The target is the RteC protein from Prevotellaceae, or possibly one domain of it: MTNKRKLKKAINKICNDLFAECIAYSLYNGKHDNENVDTILASIININSDFVKRISHPEPGMKPKSYYKKILNDFDKSIYEVIDNICNLG

The starting binder is a nanobody of 121 residues: QWQLVESGGGLVQAGGSLRLSCTASGRPLSLYDIGWYRQTAGNEREWVAFIDTGGSTDYADSVKGRFTISRDNAKNTVYLQMNSLKPEDTAVYYCAREFRLLNDRRIAGYWGQGTPVTVSS

Computed backbone of the complex, before any changes:
Amino acid sequence: MTNKRKLKKAINKICNDLFAECIAYSLYNGKHDNENVDTILASIININSDFVKRISHPEPGMKPKSYYKKILNDFDKSIYEVIDNICNLG
Amino acid sequence: QWQLVESGGGLVQAGGSLRLSCTASGRPLSLYDIGWYRQTAGNEREWVAFIDTGGSTDYADSVKGRFTISRDNAKNTVYLQMNSLKPEDTAVYYCAREFRLLNDRRIAGYWGQGTPVTVSS
């Protein structure tokens, strides 16, 4: 990822797709497990907002490549947890 | 929760062919990227093949030219056609929904129970 705007767009796209996944679960399952769906939706919103902010406001004193490498890894870990929670719905 | 179900496994002689099926109930597979994986006893699941929603495919080097992944959206099914089978292809085969990560990486979810394939020499 070589561009802040591209990275933000990719993060938004991934988060929006996972948000849509949770909505599809509710539509196909008659809102079964709605409390867990709502929790996952809130997590997605928080992850999206947090990582966009991290990209916009890099930590002072860190080398750019090291900082963005950490952001990418942390985002993937957070998304993996969301995917796991989505797959265990029901 | 919707679930992917594999079928079509069995015993086949080396050089033979099998076609595996991956189906789902409740949701159209046409909306999702689908991958095939395989696992031998004591090892991690190994990626085999991938098909995206637009029909673009990719394969592990070990199966290129022998395996073909395809989709039939009308039947809500993804297929893995396995030709020129070798004893090394013996494994339990799984289909999975692929989730996209950053930098074109993917992670699989919604695992089924798998379908066993045995290739005898």

The site is helical. The binder's CDR3 loop places Leu102 in a hydrophobic patch formed by target Leu7, Ala10, Ile14, Leu72 and Phe75, and Phe99 against target Leu18, Glu21, Ile83 and Cys87. Target Glu21 and Asp76 pair with binder arginines, while CDR1 reaches target Tyr28. Numbering runs sequentially along each chain and follows no antibody scheme. All structures and binding outcomes here come from computation, and none has been measured. Each variant is made from, and compared with, the best design so far, called the incumbent.

## Variant 1

The edits are Gly26Asp in CDR1, with Asn103Ile and Gly109Glu in CDR3. The original residues only graze the target: Gly26 at Tyr28, Asn103 at Met1 and Leu72, and Gly109 at Cys87. Predicted binding is weaker. Ile103 packs against target Leu72 and Asn73 and hydrogen-bonds through its backbone to Asp76, but target Glu21 loses its salt bridge to Arg27 and its hydrogen bond to Tyr110. The added acids may suit this acidic neighborhood poorly.

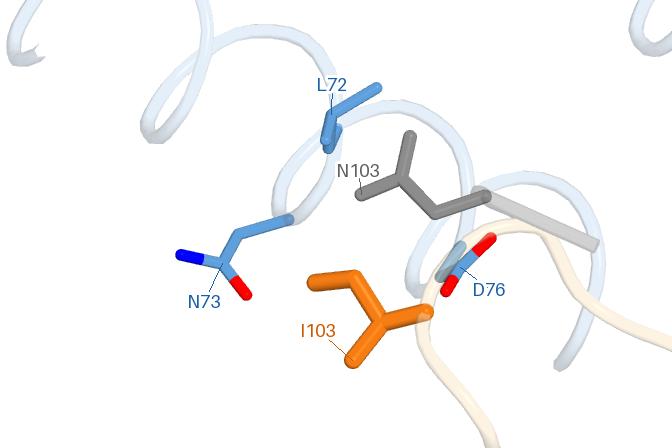
Asn103Ile beside target Leu72, Asn73 and Asp76, with the old side chain gray, the new one orange and target residues blue. In every panel, a dashed line is a polar contact in that particular model; the description keeps to bonds found in a majority of the models.

## Variant 2

Tyr32Arg replaces a CDR1 residue that brushes target Glu21, and Arg105Lys alters the CDR3 salt-bridge partner of target Asp76. Computed binding is essentially unchanged, so the starting design stays. Arg32 forms a salt bridge with Glu21, whereas Lys105 scarcely reaches Asp76. The gain and the loss may cancel.

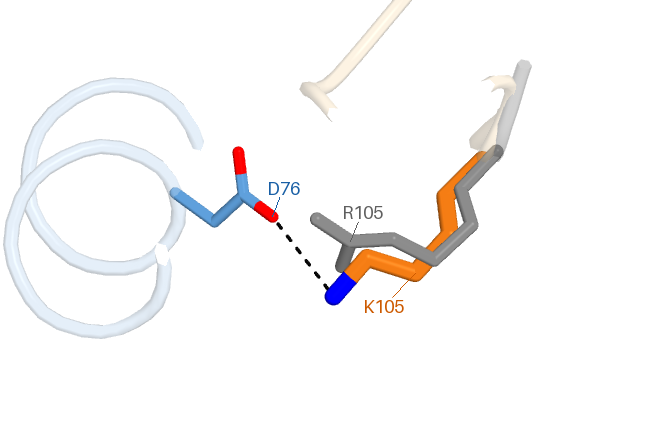
Arg105Lys beside target Asp76.

## Variant 3

Leu102Val shortens the residue in the hydrophobic patch, Asn103Ile changes its lightly engaged neighbor, and Arg105Tyr removes the charge facing target Asp76. The set is predicted to be tolerated, without gain, and is not kept. Val102 holds only target Leu72, but in a shifted pose binder Phe99 and Leu101 reach into the patch, and Tyr105 hydrogen-bonds to target Asn73 and Asp76. These contacts probably compensate.

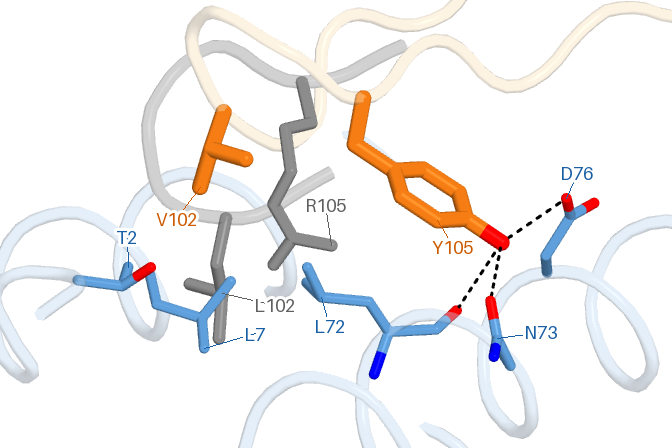
Leu102Val and Arg105Tyr with target Thr2, Leu7, Leu72, Asn73 and Asp76.

## Variant 4

Arg97Glu reverses a CDR3 charge paired with target Glu21. It comes with Asn103Leu, near target Leu72, and Arg105Lys, at the bridge to target Asp76. Predicted affinity is lower. Leu103 gains packing and a backbone hydrogen bond to Asp76, but Lys105 disengages and Glu97 sits close to Glu21. Repulsion between the carboxylates is a plausible contributor.

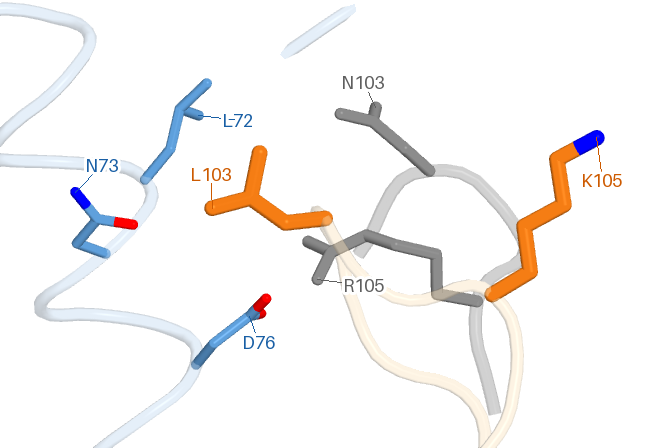
Asn103Leu and Arg105Lys with target Leu72, Asn73 and Asp76.

## Variant 5

This variant combines Gly26Ile, Leu101Asn, Leu102Phe and Tyr110Trp. Gly26 lies by target Tyr28, Leu101 rests on target Asp76 and Ile79, Leu102 fills the patch, and Tyr110 contacts target Glu21 and Cys87. Computed binding goes down sharply. The binder cannot be placed reliably, so contacts offer no explanation, although making one packing residue polar while enlarging others could spoil the fit.

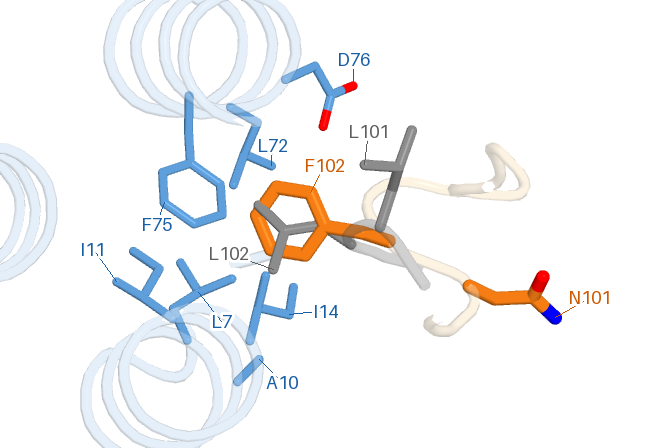
Leu102Phe and Leu101Asn with target Leu7, Ala10, Ile11, Ile14, Leu72, Phe75 and Asp76.

## Variant 6

Asn103Arg changes a marginal contact with target Met1 and Leu72, and Tyr110Phe removes the hydroxyl from a CDR3 residue hydrogen-bonded to target Glu21. Predicted binding is stronger, and this becomes the incumbent.

Arg103 finds no lasting partner, while Phe110 packs against target Leu18, Glu21, Ile83, Ile86 and Cys87. The pose shifts, so that binder Trp2 hydrogen-bonds to Glu21 and Leu101 takes over the hydrophobic patch. The plain ring probably suits its largely nonpolar surroundings, though neither edit is tested alone.

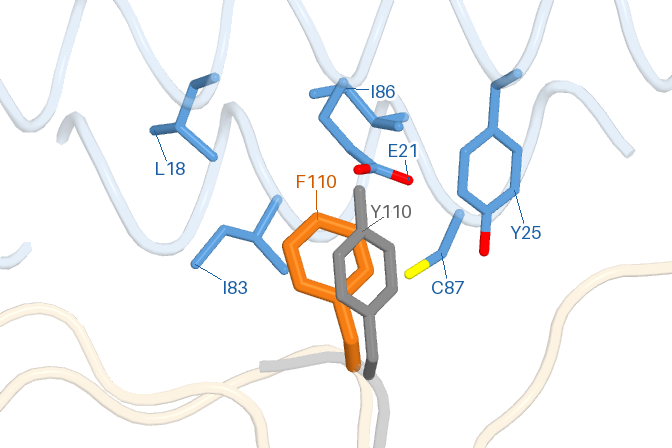
Tyr110Phe among target Leu18, Glu21, Tyr25, Ile83, Ile86 and Cys87.

## Variant 7

Arg106Gly and Gly109Ala alter CDR3 residues that only skim target Tyr80 and Ile83, respectively. The pair is predicted to be severely damaging. No dependable pose emerges, and the faint original contacts do not explain the loss. Adding and removing glycine may change the shapes available to the loop.

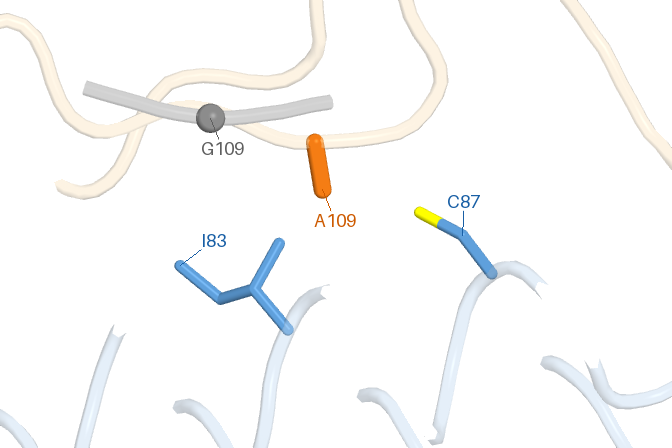
Gly109Ala near target Ile83 and Cys87.

## Variant 8

Leu101Ile changes the branching of the residue now in the patch. Arg105Val replaces a contact with target Leu72, Asn73 and Asp76, and Phe110Trp enlarges the ring lying between target Leu18 and Cys87. Predicted affinity is much lower. The binder shifts, with Ile101 retaining only target Leu7 and Ala10, Val105 only Leu72, and Trp110 only Ile83 and Cys87. Poorer shape matching and the lost salt bridge probably both matter.

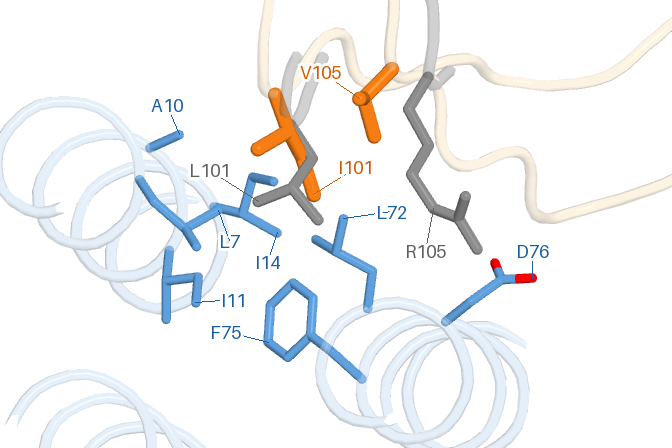
Leu101Ile and Arg105Val with target Leu7, Ala10, Ile11, Ile14, Leu72, Phe75 and Asp76.

## Variant 9

Ile107Thr puts a smaller, polar residue where CDR3 lies against target Phe75, Asp76, Ile79 and Tyr80. Phe110Tyr restores the hydroxyl to the ring beside target Ile83 and Ile86. Computed binding goes down steeply. The binder adopts a different pose, with Thr107 disengaged and Tyr110 just grazing target Asp84. Added polarity at both hydrophobic contacts is a likely cause.

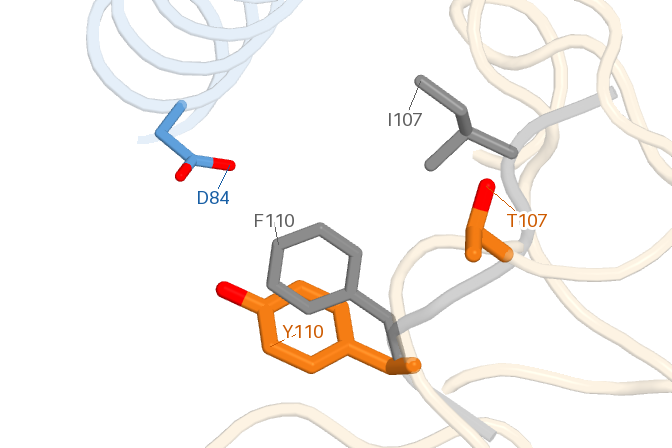
Phe110Tyr and Ile107Thr with target Asp84.

## Variant 10

Leu102Phe enlarges a residue now only lightly touching target Leu7 and Leu72. Arg105His replaces the salt-bridge partner of target Asp76, and Phe110Tyr alters the ring spanning target Leu18 to Cys87. The variant is a far poorer predicted binder. Phe102 settles on Leu7 and Leu72 as binder Leu101 loses them, which suggests competition for the patch. His105 hydrogen-bonds to Asp76 without a salt bridge, and Tyr110 keeps only Cys87.

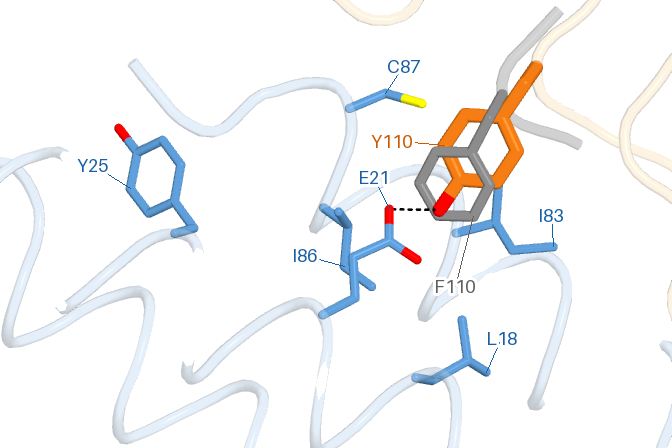
Phe110Tyr with target Leu18, Glu21, Tyr25, Ile83, Ile86 and Cys87.

## Variant 11

Tyr32Arg is combined with Arg103Met, Asp104Gly and Arg106Gly. Tyr32 and Arg106 make glancing contact with target Glu21 and Tyr80, respectively, while Arg103 and Asp104 have no stable partners. Predicted affinity is higher, and all four edits are carried forward.

In a shifted pose, Arg32 forms a salt bridge with target Glu21, and Arg97 adds one with target Asp17. Met103 packs against target Leu72, Leu102 is back in the patch, and the binder backbone at 102 to 104 hydrogen-bonds to target Asp76. The glycines may let the loop curl around that carboxylate. Arg106Gly also appears in variant 7, so that loss likely reflects Gly109Ala or the different context.

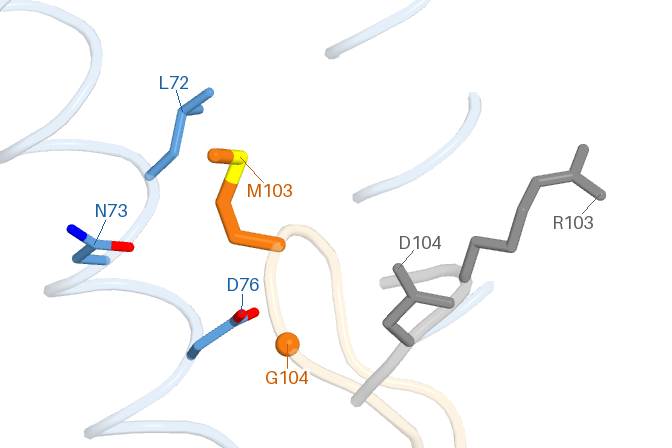
Arg103Met and Asp104Gly beside target Leu72, Asn73 and Asp76.

## Variant 12

The edits are Leu31Tyr, Leu102Phe, Gly109Asn and Phe110Met. Leu31, in CDR1, brushes target Asp17, and Gly109 brushes target Cys87. Leu102 occupies the patch, and Phe110 rests on target Glu21 and Cys87. Predicted binding is much weaker. The pose shifts, with Tyr31 gaining target Ala20, Glu21 and Ala24 and Phe102 staying in the patch. However, Asn109 and Met110 make no lasting contact and Arg97 loses target Asp17, so the trouble may lie at the base of CDR3.

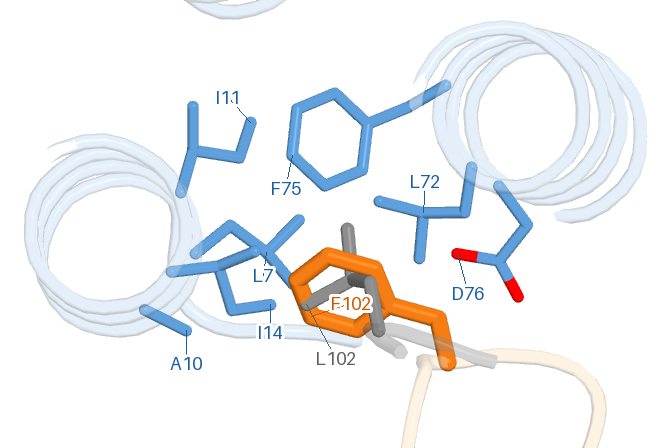
Leu102Phe among target Leu7, Ala10, Ile11, Ile14, Leu72, Phe75 and Asp76.

## Variant 13

Gly26Phe and Arg27Ile change CDR1 where the Gly26 backbone hydrogen-bonds to target Tyr28 and Arg27 contacts target Tyr28 and Asn29. Arg97His replaces the residue bridging target Asp17 and Glu21. Together they are predicted to be highly damaging. The binder moves, Phe26 and Ile27 meet target Ala24, and His97 hardly reaches either acid. Histidine is shorter and mostly neutral, so, as in variant 4, the loss of Arg97's charge pairing is a likely factor.

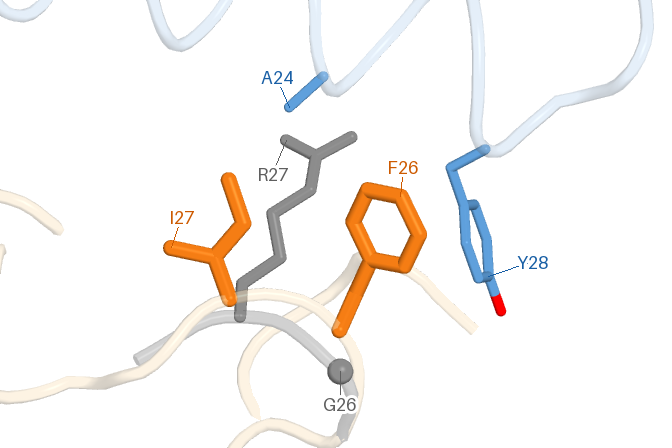
Arg27Ile and Gly26Phe with target Ala24 and Tyr28.

## Variant 14

Gly104Asp adds an acid where the backbone bonds to target Asp76, and Phe110Tyr modifies the ring on target Glu21 and Cys87. Computed binding goes down greatly, and the pose is too uncertain to interpret. Asp104 might repel Asp76 or strain the turn, and the tyrosine hydroxyl may add a penalty of its own.

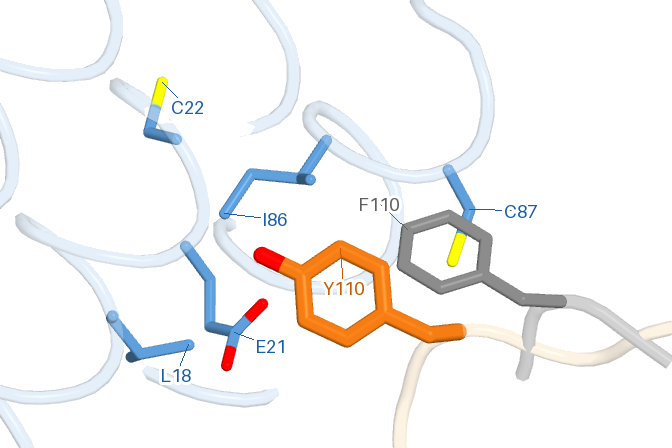
Phe110Tyr with target Leu18, Glu21, Cys22, Ile86 and Cys87.

## Variant 15

Met103Ala trims the side chain lying on target Leu72, and Gly106Pro stiffens a position with no regular target contact. Predicted affinity is far lower. Ala103 loses both the packing and the backbone bond to target Asp76, Pro106 merely grazes target Tyr80, and the shifted Leu101 leaves target Asp76 and Ile79. Lost bulk, a constrained backbone or both could unseat the loop.

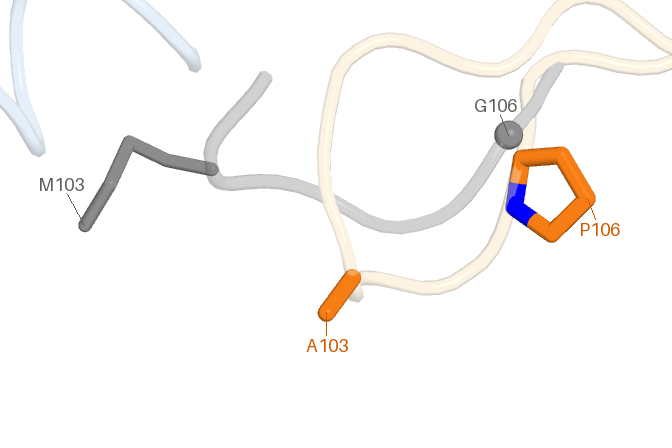
Met103Ala and Gly106Pro, with no target residue near enough to draw.

## Variant 16

Leu31Phe enlarges the CDR1 residue that skims target Asp17. Leu102Ile and Met103Ile reshape the side chains in the patch and on target Leu72. The combination is predicted to be advantageous and becomes the incumbent.

Phe31 lies on target Ala20 and Ala24, whose small side chains leave room for a ring. Ile102 holds the patch, though it gives up target Ile11, and Ile103 covers target Leu72 and Asn73. Both keep their backbone bonds to target Asp76. The added packing plausibly outweighs a new approach of binder Asp33 to the like-charged target Asp17.

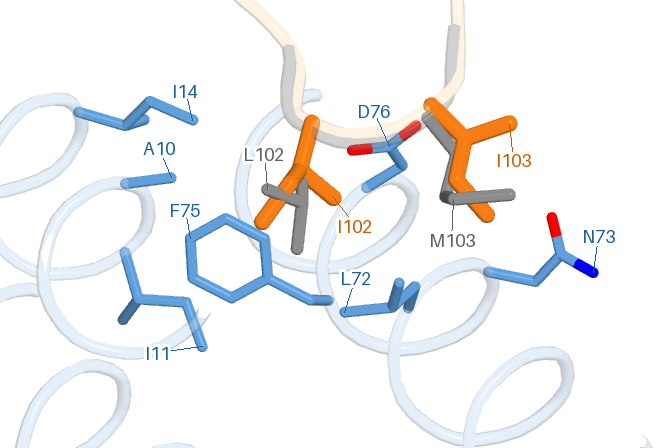
Leu102Ile and Met103Ile with target Ala10, Ile11, Ile14, Leu72, Asn73, Phe75 and Asp76.

## Variant 17

Pro28Val changes a CDR1 residue with no consistent contact, Phe31Ile removes the ring from target Ala20 and Ala24, and Ile103Lys puts a charge at the contact with target Leu72 and Asn73. This is a poorer predicted binder. Val28 reaches Ala24 in a shifted pose, but Ile31 and Lys103 disengage, and Arg32 trades target Glu21 for Asp17. A new salt bridge from binder Asp33 to target Lys13 apparently fails to repay the lost packing.

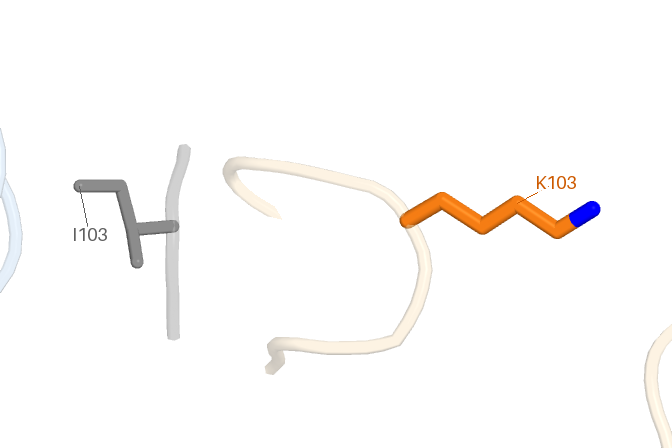
Ile103Lys, with no target residue near enough to draw.

## The resulting design

Variant 16 is the best design overall: QWQLVESGGGLVQAGGSLRLSCTASGRPLSFRDIGWYRQTAGNEREWVAFIDTGGSTDYADSVKGRFTISRDNAKNTVYLQMNSLKPEDTAVYYCAREFRLIIGRGIAGFWGQGTPVTVSS

It differs from the start by Leu31Phe, Tyr32Arg, Leu102Ile, Asn103Ile, Asp104Gly, Arg106Gly and Tyr110Phe. Its predicted binding is far stronger, and its interface is modelled with confidence.

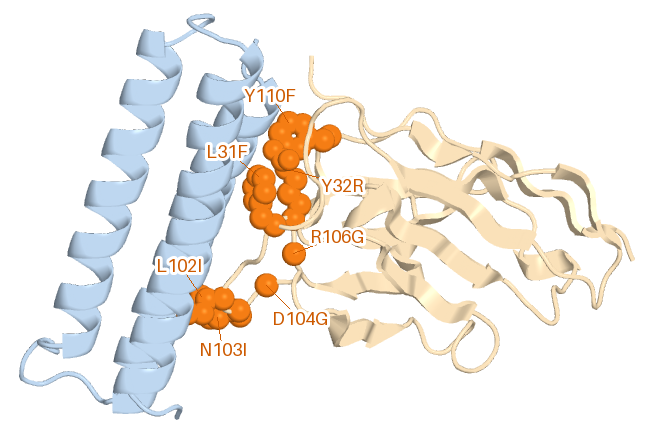
The whole final complex, with the target pale blue, the binder pale orange and side chains that differ from the start as orange spheres.

## What the target asks of a binder

The predictions favor a hydrophobic CDR3 fitted along the helices. An aliphatic residue at 102 fills the patch around target Ala10, Ile14, Leu72 and Phe75, while Leu101 covers target Ile79, Ile107 covers target Tyr80 and Ile83, and Phe99 covers target Leu18, Glu21 and Ile83. Phenylalanine is preferred at 110, against target Glu21 and Cys87. Isoleucine or methionine at 103, with glycines at 104 and 106, accompanies backbone hydrogen bonding to target Asp76.

They also favor arginines at binder positions 32 and 97, facing the acidic pair of target Asp17 and Glu21. CDR1 extends the interface with Phe31 over target Ala20 and Ala24, and Arg27 against target Tyr28.

The changes to avoid in the binder, judging by the predictions, are replacing Arg97 or Gly109, making 101 or 107 polar, putting phenylalanine at 102, and exchanging Phe110 for tyrosine, tryptophan or methionine. Once the loop backbone engages target Asp76, alanine or lysine at 103, aspartate at 104 and proline at 106 are also disfavored. Every variant combines several edits, so these preferences are inferences from groups of changes, and they are firmest where the same pattern recurs.